# Editing an antibody Fv against CheW

The target is the purine-binding chemotaxis protein CheW from Mesoaciditogaceae.

Target sequence: MTVKAPEKPFEILGLIINDREYAVDIEMVELIVETPEIAKVPNSKDFLKGVMNLRGRIVPVVDTKKLTKSSGKESNPNSNIVITRIEDNEVGFLVDSVTEVMWVKPDEFDTTLKIDGSSYVKGVIMKGNRLLSFLDLAKIVKDEIDSNI

Starting Fv, numbered sequentially along each chain: VH: DVQLQESGPSLVKPSQTLSLTCSVTGDSITIGYWSWIRKFPGNRLEYMGYVFYGGYTYYNPSLKSRISITRDTSKNQYYLDLNSVTTEDTATYYCANSSLEYWGQGTLVTVSA VL: DIVLTQSPATLSVTPGNSVSLSCRASQSIDWLLHWYQQKSHESPRLLIKFISDRLSGIPSRFSGSGSGTDFTLSINSVETEDFGMYFCQQSESKPPTFGGGTKLEIK

Backbone model:
Amino acid sequence: MTVKAPEKPFEILGLIINDREYAVDIEMVELIVETPEIAKVPNSKDFLKGVMNLRGRIVPVVDTKKLTKSSGKESNPNSNIVITRIEDNEVGFLVDSVTEVMWVKPDEFDTTLKIDGSSYVKGVIMKGNRLLSFLDLAKIVKDEIDSNI
Amino acid sequence: DVQLQESGPSLVKPSQTLSLTCSVTGDSITIGYWSWIRKFPGNRLEYMGYVFYGGYTYYNPSLKSRISITRDTSKNQYYLDLNSVTTEDTATYYCANSSLEYWGQGTLVTVSA
Amino acid sequence: DIVLTQSPATLSVTPGNSVSLSCRASQSIDWLLHWYQQKSHESPRLLIKFISDRLSGIPSRFSGSGSGTDFTLSINSVETEDFGMYFCQQSESKPPTFGGGTKLEIK
């Protein structure tokens, strides 16, 4: 399924997962935290790292390395969780680090380029010499989180 | 409706730290990033920097050694600290959201001995 | 830093007439050039983003155009509430920068 490219500039948050650059729509980002203790959920899918307590709310944490087909390092000790709000769902995404906020122009985003094997990348951002895979957080939440909760 | 409001002293002595508060209502400062801008006498505007939750900031290189932008999400406020001020820092200071669509009313800060 | 040079510095106009305000950039800008209005004792108001996209609630007499290094804000049939300062602003390169402004005043 191909998502239509935005027709106007949009802002993204840059991420590092297994030494590769990814991007998420900044409009979906609620906050970024250093990775806290994560409580495992028995019998959950392997992409679900567990749950965390965020100000008294229980937030599921997705292991992005399991979803991106990245060759697998374990999470590093300085990793971050990007807390998103997508409709009424709060979901945390475990990443190795956060880089920067940047504008992406329509001609810098190509929805026809696919990262092999990942249905959760909706295109590639070409920013100068940098290539960033744009994650479809809404699809991840819909397909993987809502169906497991 | 998002509303921003600056508060703090209107007079600061040279070499001191200028400290301002932006109070935000109608939106949570935990989403996105939040900016400070100043307008000098003579209508020159300068983007100062922003804060993103999790300690991620951007500062204008012209201010980098002197500026600090922080927040307190429990109060839905974010803050500007500008160290070692001189009379050249006299300006109206604005807080604004990430798109620079919503601005506070501005607060004039005079740096004078 | 990208320098934005606005001209003229002051523009005197009789209400009902049309005007054009110029913004010239020191480097090429694609998309990320915006226009603000600031009236006396008010904060800046975003009028137009992405060169030509008028924000909701902004009168249609305001329009933006341009490409490369040359950008224009046009006000068709100026009304009395339009008098004030106008600034262009770029988000192409950090830091974001503003032009020096054009004062629109009654003739």
């Amino acid at each position: 399924m191909t998502v239509k490219a935005p027709e106007k500039p949009f802002e993204i948050l840059g991420l590092i997962i297994n030494d590769r650059e990814y991007a998420v729509d900044i409009e979906m980002v609620e906050l970024i935290v250093e990775t806290p203790e994560i409580a495992k959920v028995p019998n959950s899918k392997d992409f679900l790292k567990g749950v965390m307590n965020l100000r008294g709310r229980i937030v599921p944490v997705v292991d992005t390395k399991k979803l991106t087909k990245s060759s697998g390092k374990e999470s590093n000790p300085n990793s971050n969780i990007v807390i998103t709000r997508i409709e009424d769902n709060e979901v945390g995404f475990l990443v190795d680090s956060v880089t920067e906020v940047m504008w992406v122009k329509p001609d810098e985003f190509d929805t026809t380029l696919k990262i092999d094997g990942s249905s959760y990348v909706k295109g590639v951002i070409m920013k100068g010499n940098r290539l960033l895979s744009f994650l479809d957080l809404a699809k991840i939440v819909k397909d993987e989180i809502d169906s497991n909760i | 409706d998002v509303q921003l409001q600056e508060s703090g002293p209107s007079l600061v002595k040279p070499s001191q730290t200028l400290s301002l508060t932006c109070s935000v209502t109608g939106d949570s400062i935990t989403i996105g990033y939040w900016s400070w801008i100043r307008k000098f006498p003579g209508n020159r505007l300068e983007y100062m920097g922003y804060v993103f939750y999790g300690g991620y900031t951007y500062y204008n290189p012209s201010l980098k050694s002197r500026i600090s932008i922080t927040r307190d999400t429990s109060k839905n406020q974010y803050y500007l600290d500008l160290n070692s001020v001189t009379t050249e820092d006299t300006a109206t200071y604005y807080c604004a959201n990430s798109s620079l669509e919503y601005w506070g009313q501005g607060t004039l800060v005079t740096v004078s001995a | 830093d990208i320098v934005l040079t606005q001209s003229p510095a002051t523009l005197s106009v009789t209400p009902g007439n049309s005007v054009s305000l110029s913004c010239r950039a020191s480097q090429s800008i694609d998309w990320l050039l915006h226009w603000y209005q600031q009236k006396s004792h008010e904060s800046p108001r975003l009028l137009i983003k992405f060169i030509s996209d008028r924000l909701s609630g902004i009168p249609s007499r305001f329009s933006g155009s341009g490409s490369g290094t040359d950008f224009t804000l046009s006000i068709n049939s100026v009304e009395t509430e339009d008098f004030g300062m106008y600034f262009c602003q770029q988000s192409e390169s950090k830091p974001p920068t503003f032009g020096g402004g054009t004062k629109l005043e009654i003739k």

All structures and binding effects here come from computation rather than measurement.

## Candidate 1: VH F52Y and VL E92D

In the starting design, our first reference, VH F52 lies against target L13, I26, V29 and I32, while VL E92 forms a salt bridge with target K105. Editing both is predicted to be tolerated, and the reference stays.

The tyrosine touches target L13, I32 and V101, and the aspartate still reaches K105. Keeping the ring and the charge probably explains why little changes.

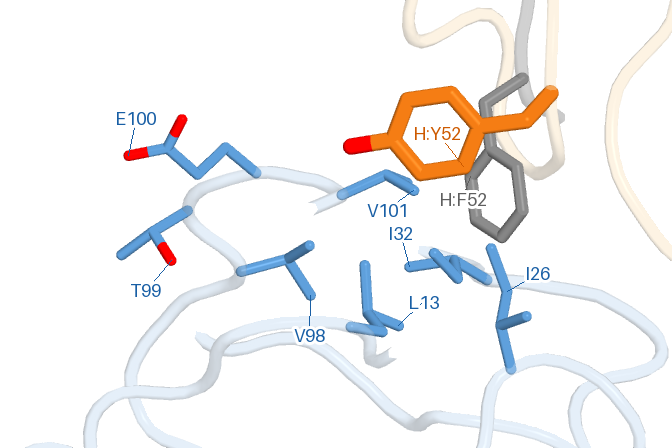
VH F52Y near target L13, I26, I32 and V98 to V101, with the old side chain gray, the new one orange and target residues blue. Throughout, dashed lines are the polar contacts of just the one model drawn; the text counts only contacts that most of the models share.

## Candidate 2: VL F50I

VL F50, in CDR-L2, rests on target K8, P9 and W103. Isoleucine here is predicted to be severely damaging and is dropped.

No reliable pose emerges, so the new contacts are unknown. A flat ring likely suits proline and tryptophan in a way that a branched aliphatic group cannot match.

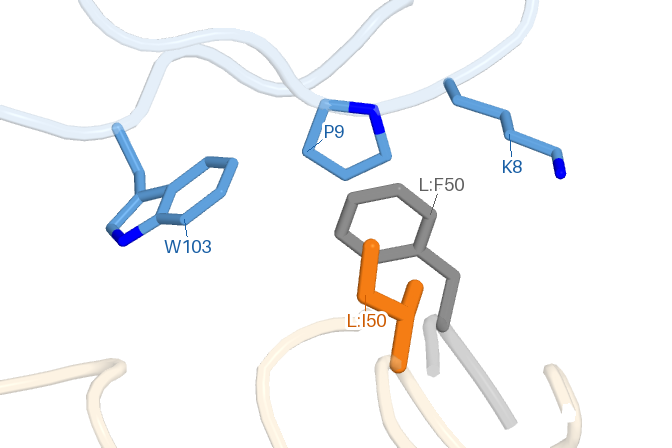
VL F50I with target K8, P9 and W103.

## Candidate 3: VH G54S and VH Y56R

In CDR-H2, G54 only grazes target I32, whereas Y56 contacts target I32 and V98 and hydrogen-bonds to N80. The pair is predicted to be advantageous and becomes the reference.

The pose shifts. VH R56 bonds to the backbone of target T99, while VH S54 has no lasting contact. VH T30 now touches target I32 and bonds to its backbone, and VH I31 reaches target I26. Meanwhile, VH Y33 leaves target E11 and VH F52 leaves target I32. The benefit may come from this overall reseating, and neither edit can be credited alone.

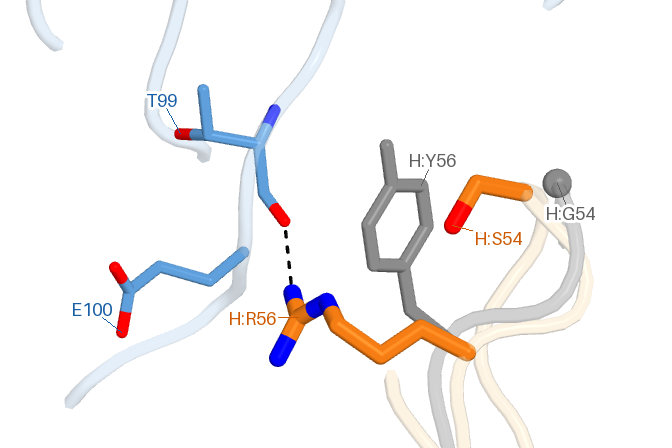
VH Y56R and G54S near target T99 and E100, with the old binder laid onto the new pose.

## Candidate 4: VH S28V and VH Y33F

In CDR-H1, S28 brushes target E30 and L31. VH Y33 now sits on target V101 and hydrogen-bonds to its backbone. These edits are predicted to be very damaging, so neither is kept.

The model finds no convincing pose. Both edits remove a hydroxyl, and losing the tyrosine's backbone bond is a plausible cause, though valine could also contribute.

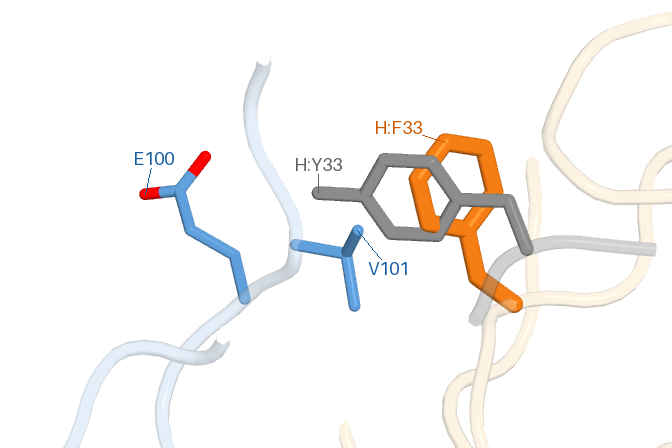
VH Y33F with target E100 and V101.

## Candidate 5: VH S98H and VH S99N

These neighbors belong to CDR-H3, where S98 hydrogen-bonds to target E11 and S99 just reaches target W103. The prediction is advantageous, and both edits enter the reference.

VH H98 keeps the E11 bond, and VH N99 remains marginal. Elsewhere, VL D30 gains a salt bridge with target K105. That indirect change may help, but the local contacts offer little explanation.

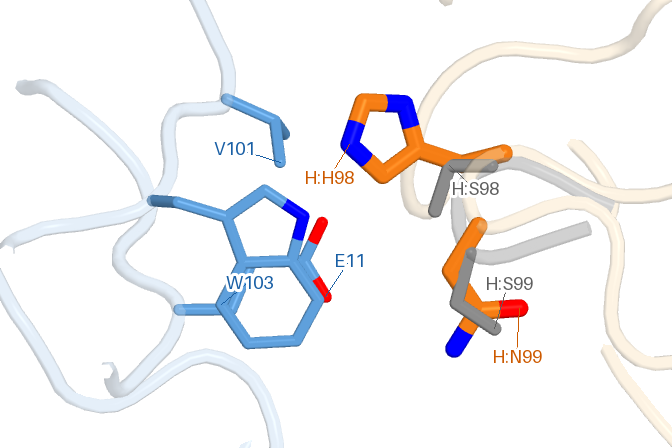
VH S98H and S99N with target E11, V101 and W103.

## Candidate 6: VL L55M

VL L55, in CDR-L2, makes no consistent contact with CheW. Methionine is predicted to be tolerated but brings no gain, so leucine stays.

The new side chain also stays off the target, which probably makes this hydrophobic swap unimportant.

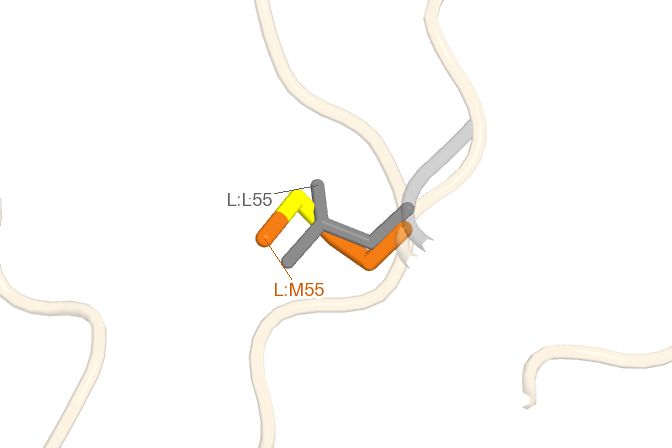
VL L55M, with no target residue close enough to draw.

## Candidate 7: VH Y33H and VH Y53D

VH Y33 holds target V101 through packing and a backbone bond. VH Y53 covers target I32 and V98 and hydrogen-bonds to N80 and the E34 backbone. Replacing both is predicted to be highly damaging, and the tyrosines remain.

VH H33 touches V101 without the bond, and VH D53 engages only I32, including its backbone. VH F52 picks up target V101, but VH T30 loses its packing on target I32 and VL D30 loses both links to target K105. The shorter side chains probably cannot pack and reach the original polar partners at once.

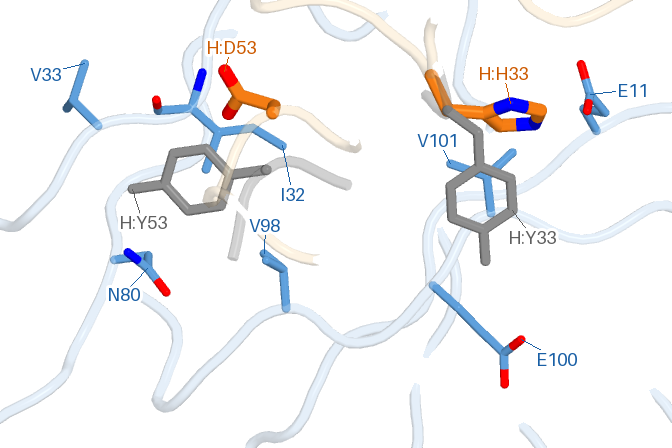
VH Y53D and Y33H with target E11, I32, V33, N80, V98, E100 and V101.

## Candidate 8: VH I31L and VH H98R

VH I31 nestles among target I26, V29, E30 and L31, and VH H98 bonds to target E11. This combination is predicted to be damaging and is set aside.

The leucine retains only I26 and V29. The arginine touches I26 and E11 and forms a salt bridge with the latter, but the bridge from VL D30 to target K105 disappears. The new charge pair apparently does not make up for the losses.

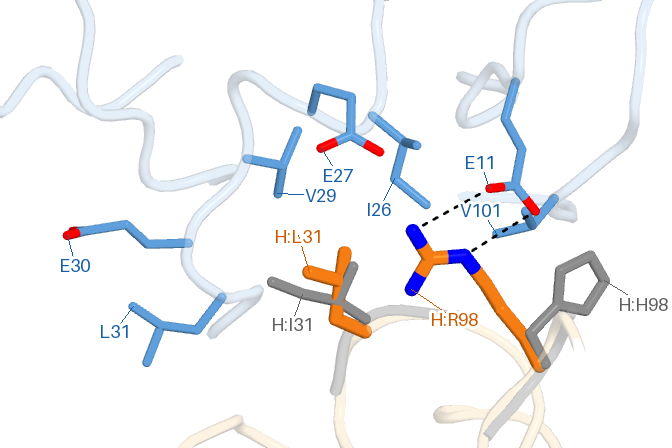
VH I31L and H98R with target E11, I26, E27, V29, E30, L31 and V101.

## Candidate 9: VH I31L and VL F50Q

VH I31 has the same partners as before, and VL F50 lies on target P9 and W103. Predicted to be severely damaging, this pair leaves the reference unchanged.

There is no trustworthy pose to inspect. Since VL F50I does comparable harm alone, losing the ring is a likely cause, although VH L31 may add to it.

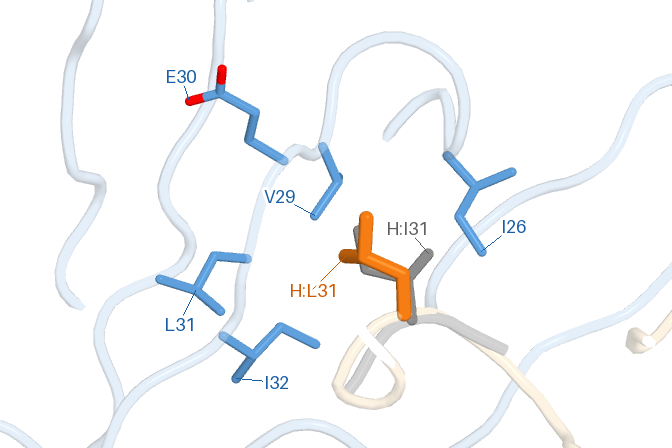
VH I31L with target I26 and V29 to I32, the variant laid onto the earlier design's pose.

## Candidate 10: VH L100F and VL L33F

Neither leucine, in CDR-H3 and CDR-L1 respectively, steadily touches CheW. The two phenylalanines are predicted to be advantageous and are carried forward.

They make no steady target contact either, so the interface does not explain the gain. Better packing within the Fv is one possibility.

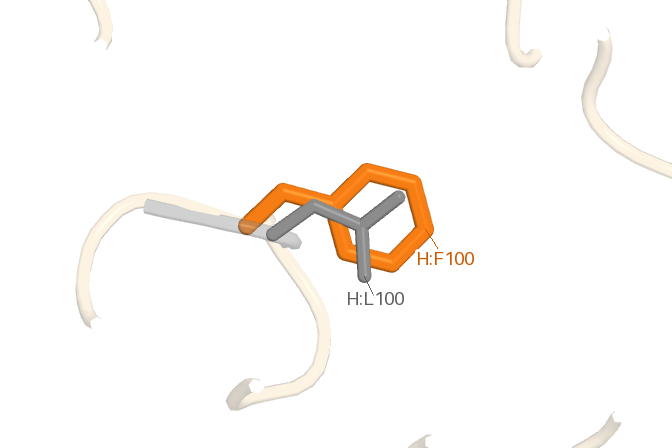
VH L100F, with no target residue close enough to draw.

## Candidate 11: VH I31V

VH I31 now contacts target I26 and V29 through I32. Shortening it to valine is predicted to be advantageous, giving a new reference.

Valine keeps I26, V29 and L31 but releases E30 and I32. It retains isoleucine's beta branch, which leucine lacks, and may fit this mostly hydrophobic patch with less crowding.

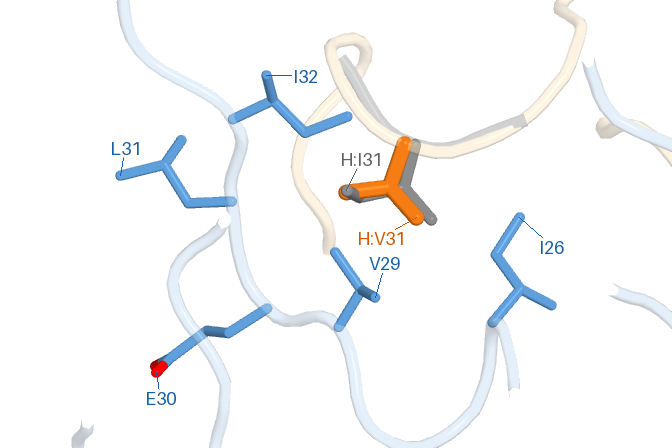
VH I31V with target I26 and V29 to I32.

## Candidate 12: VH F52G and VL D30Q

VH F52 lies across target L13 and V98 through V101. VL D30 has a salt bridge and a backbone hydrogen bond with target K105, but sits near the like-charged target D107. A strongly damaging effect is predicted, and both edits are discarded.

Glycine loses steady contact, and glutamine trades K105 for a hydrogen bond to D107. VH Y33 and Y53 lose their bonds to the target backbone, and VH T30 its packing on target I32. Removing the ring plausibly loosens the surrounding interface, though the lost salt bridge may matter too.

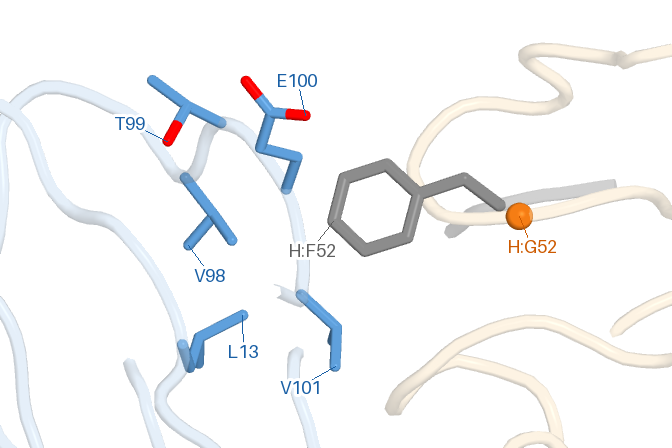
VH F52G with target L13 and V98 to V101.

## Candidate 13: VH Y53F and VL D30L

VH Y53 contacts target I32, N80 and V98, with hydrogen bonds to N80 and the E34 backbone. VL D30 pairs with target K105. The edits are predicted to be damaging and are not adopted.

Phenylalanine touches target I32, V33 and V98 but makes neither bond, and leucine has no stable partner. The missing polar interactions probably outweigh any relief from repulsion by target D107.

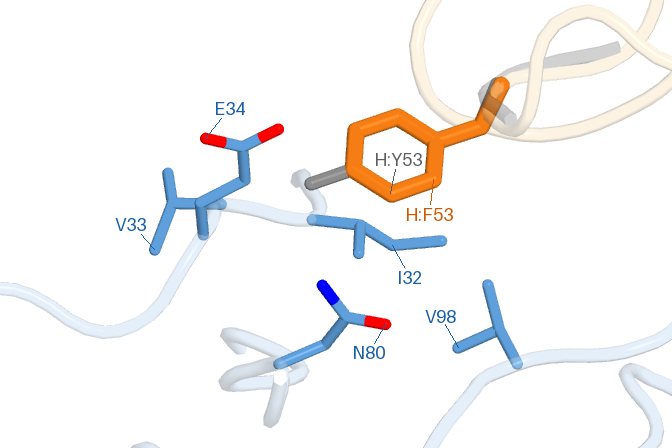
VH Y53F with target I32, V33, E34, N80 and V98.

## Candidate 14: VH S28I and VL F50Y

VH S28 rests against target L31, and VL F50 against target P9 and W103. Together, the edits are predicted to be very damaging, so the reference stands.

The isoleucine contacts target E30 instead, while the tyrosine keeps both partners. VH R56, H98 and N99 gain packing on target E100, V101 and W103 respectively, but VH T30, F52 and H98 lose theirs on target I32, V101 and E11. Bulk at VH 28 may displace the heavy chain, or the added hydroxyl may fit poorly.

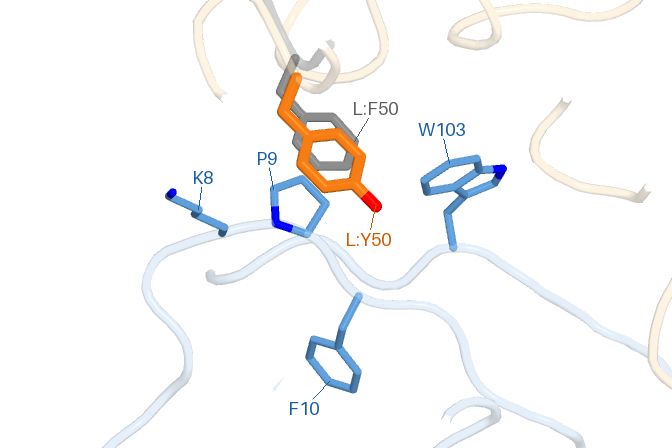
VL F50Y with target K8, P9, F10 and W103.

## The resulting design

Candidate 11 is the best overall, with a confidently modelled interface and a large predicted advantage over the start. It carries VH I31V, G54S, Y56R, S98H, S99N and L100F, plus VL L33F.

Final sequence: VH: DVQLQESGPSLVKPSQTLSLTCSVTGDSITVGYWSWIRKFPGNRLEYMGYVFYSGRTYYNPSLKSRISITRDTSKNQYYLDLNSVTTEDTATYYCANHNFEYWGQGTLVTVSA VL: DIVLTQSPATLSVTPGNSVSLSCRASQSIDWLFHWYQQKSHESPRLLIKFISDRLSGIPSRFSGSGSGTDFTLSINSVETEDFGMYFCQQSESKPPTFGGGTKLEIK

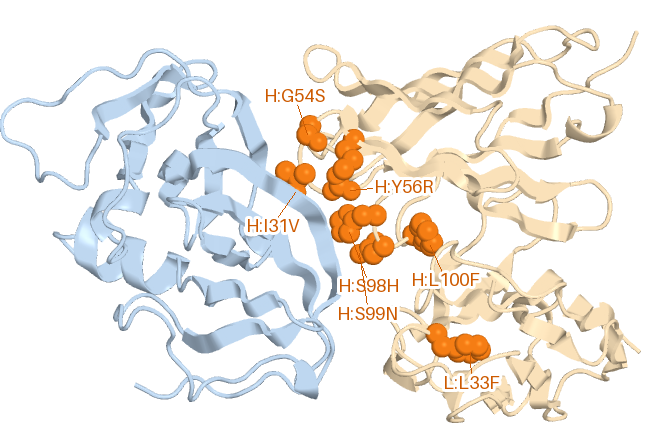
The final complex, with the target pale blue, the binder pale orange and side chains that differ from the start as orange spheres.

## What CheW wants from a binder

The predictions favor aromatic rings on the hydrophobic surfaces: VL F50 on target P9 and W103, supported by VL W31 and L32, and VH F52 over target L13 and V98 to V101. A compact valine at VH 31 suits target I26, V29 and L31. These two positions, VL 50 and VH 31, have the only consequential edits tested alone.

They also favor hydrogen bonds to the target backbone, from VH T30 to I32, Y33 to V101, Y53 to E34 and R56 to T99. VH H98 supplies a polar partner for target E11. On VL, acidic D30 and E92 meet target K105, and D53 meets target K8.

Avoid isoleucine at VL 50, and be wary of other replacements there. Judging from paired edits, the predictions also disfavor removing the ring at VH 52, either tyrosine at VH 33 and 53, or the charge at VL 30, as well as leucine at VH 31 and branched hydrophobic residues at VH 28.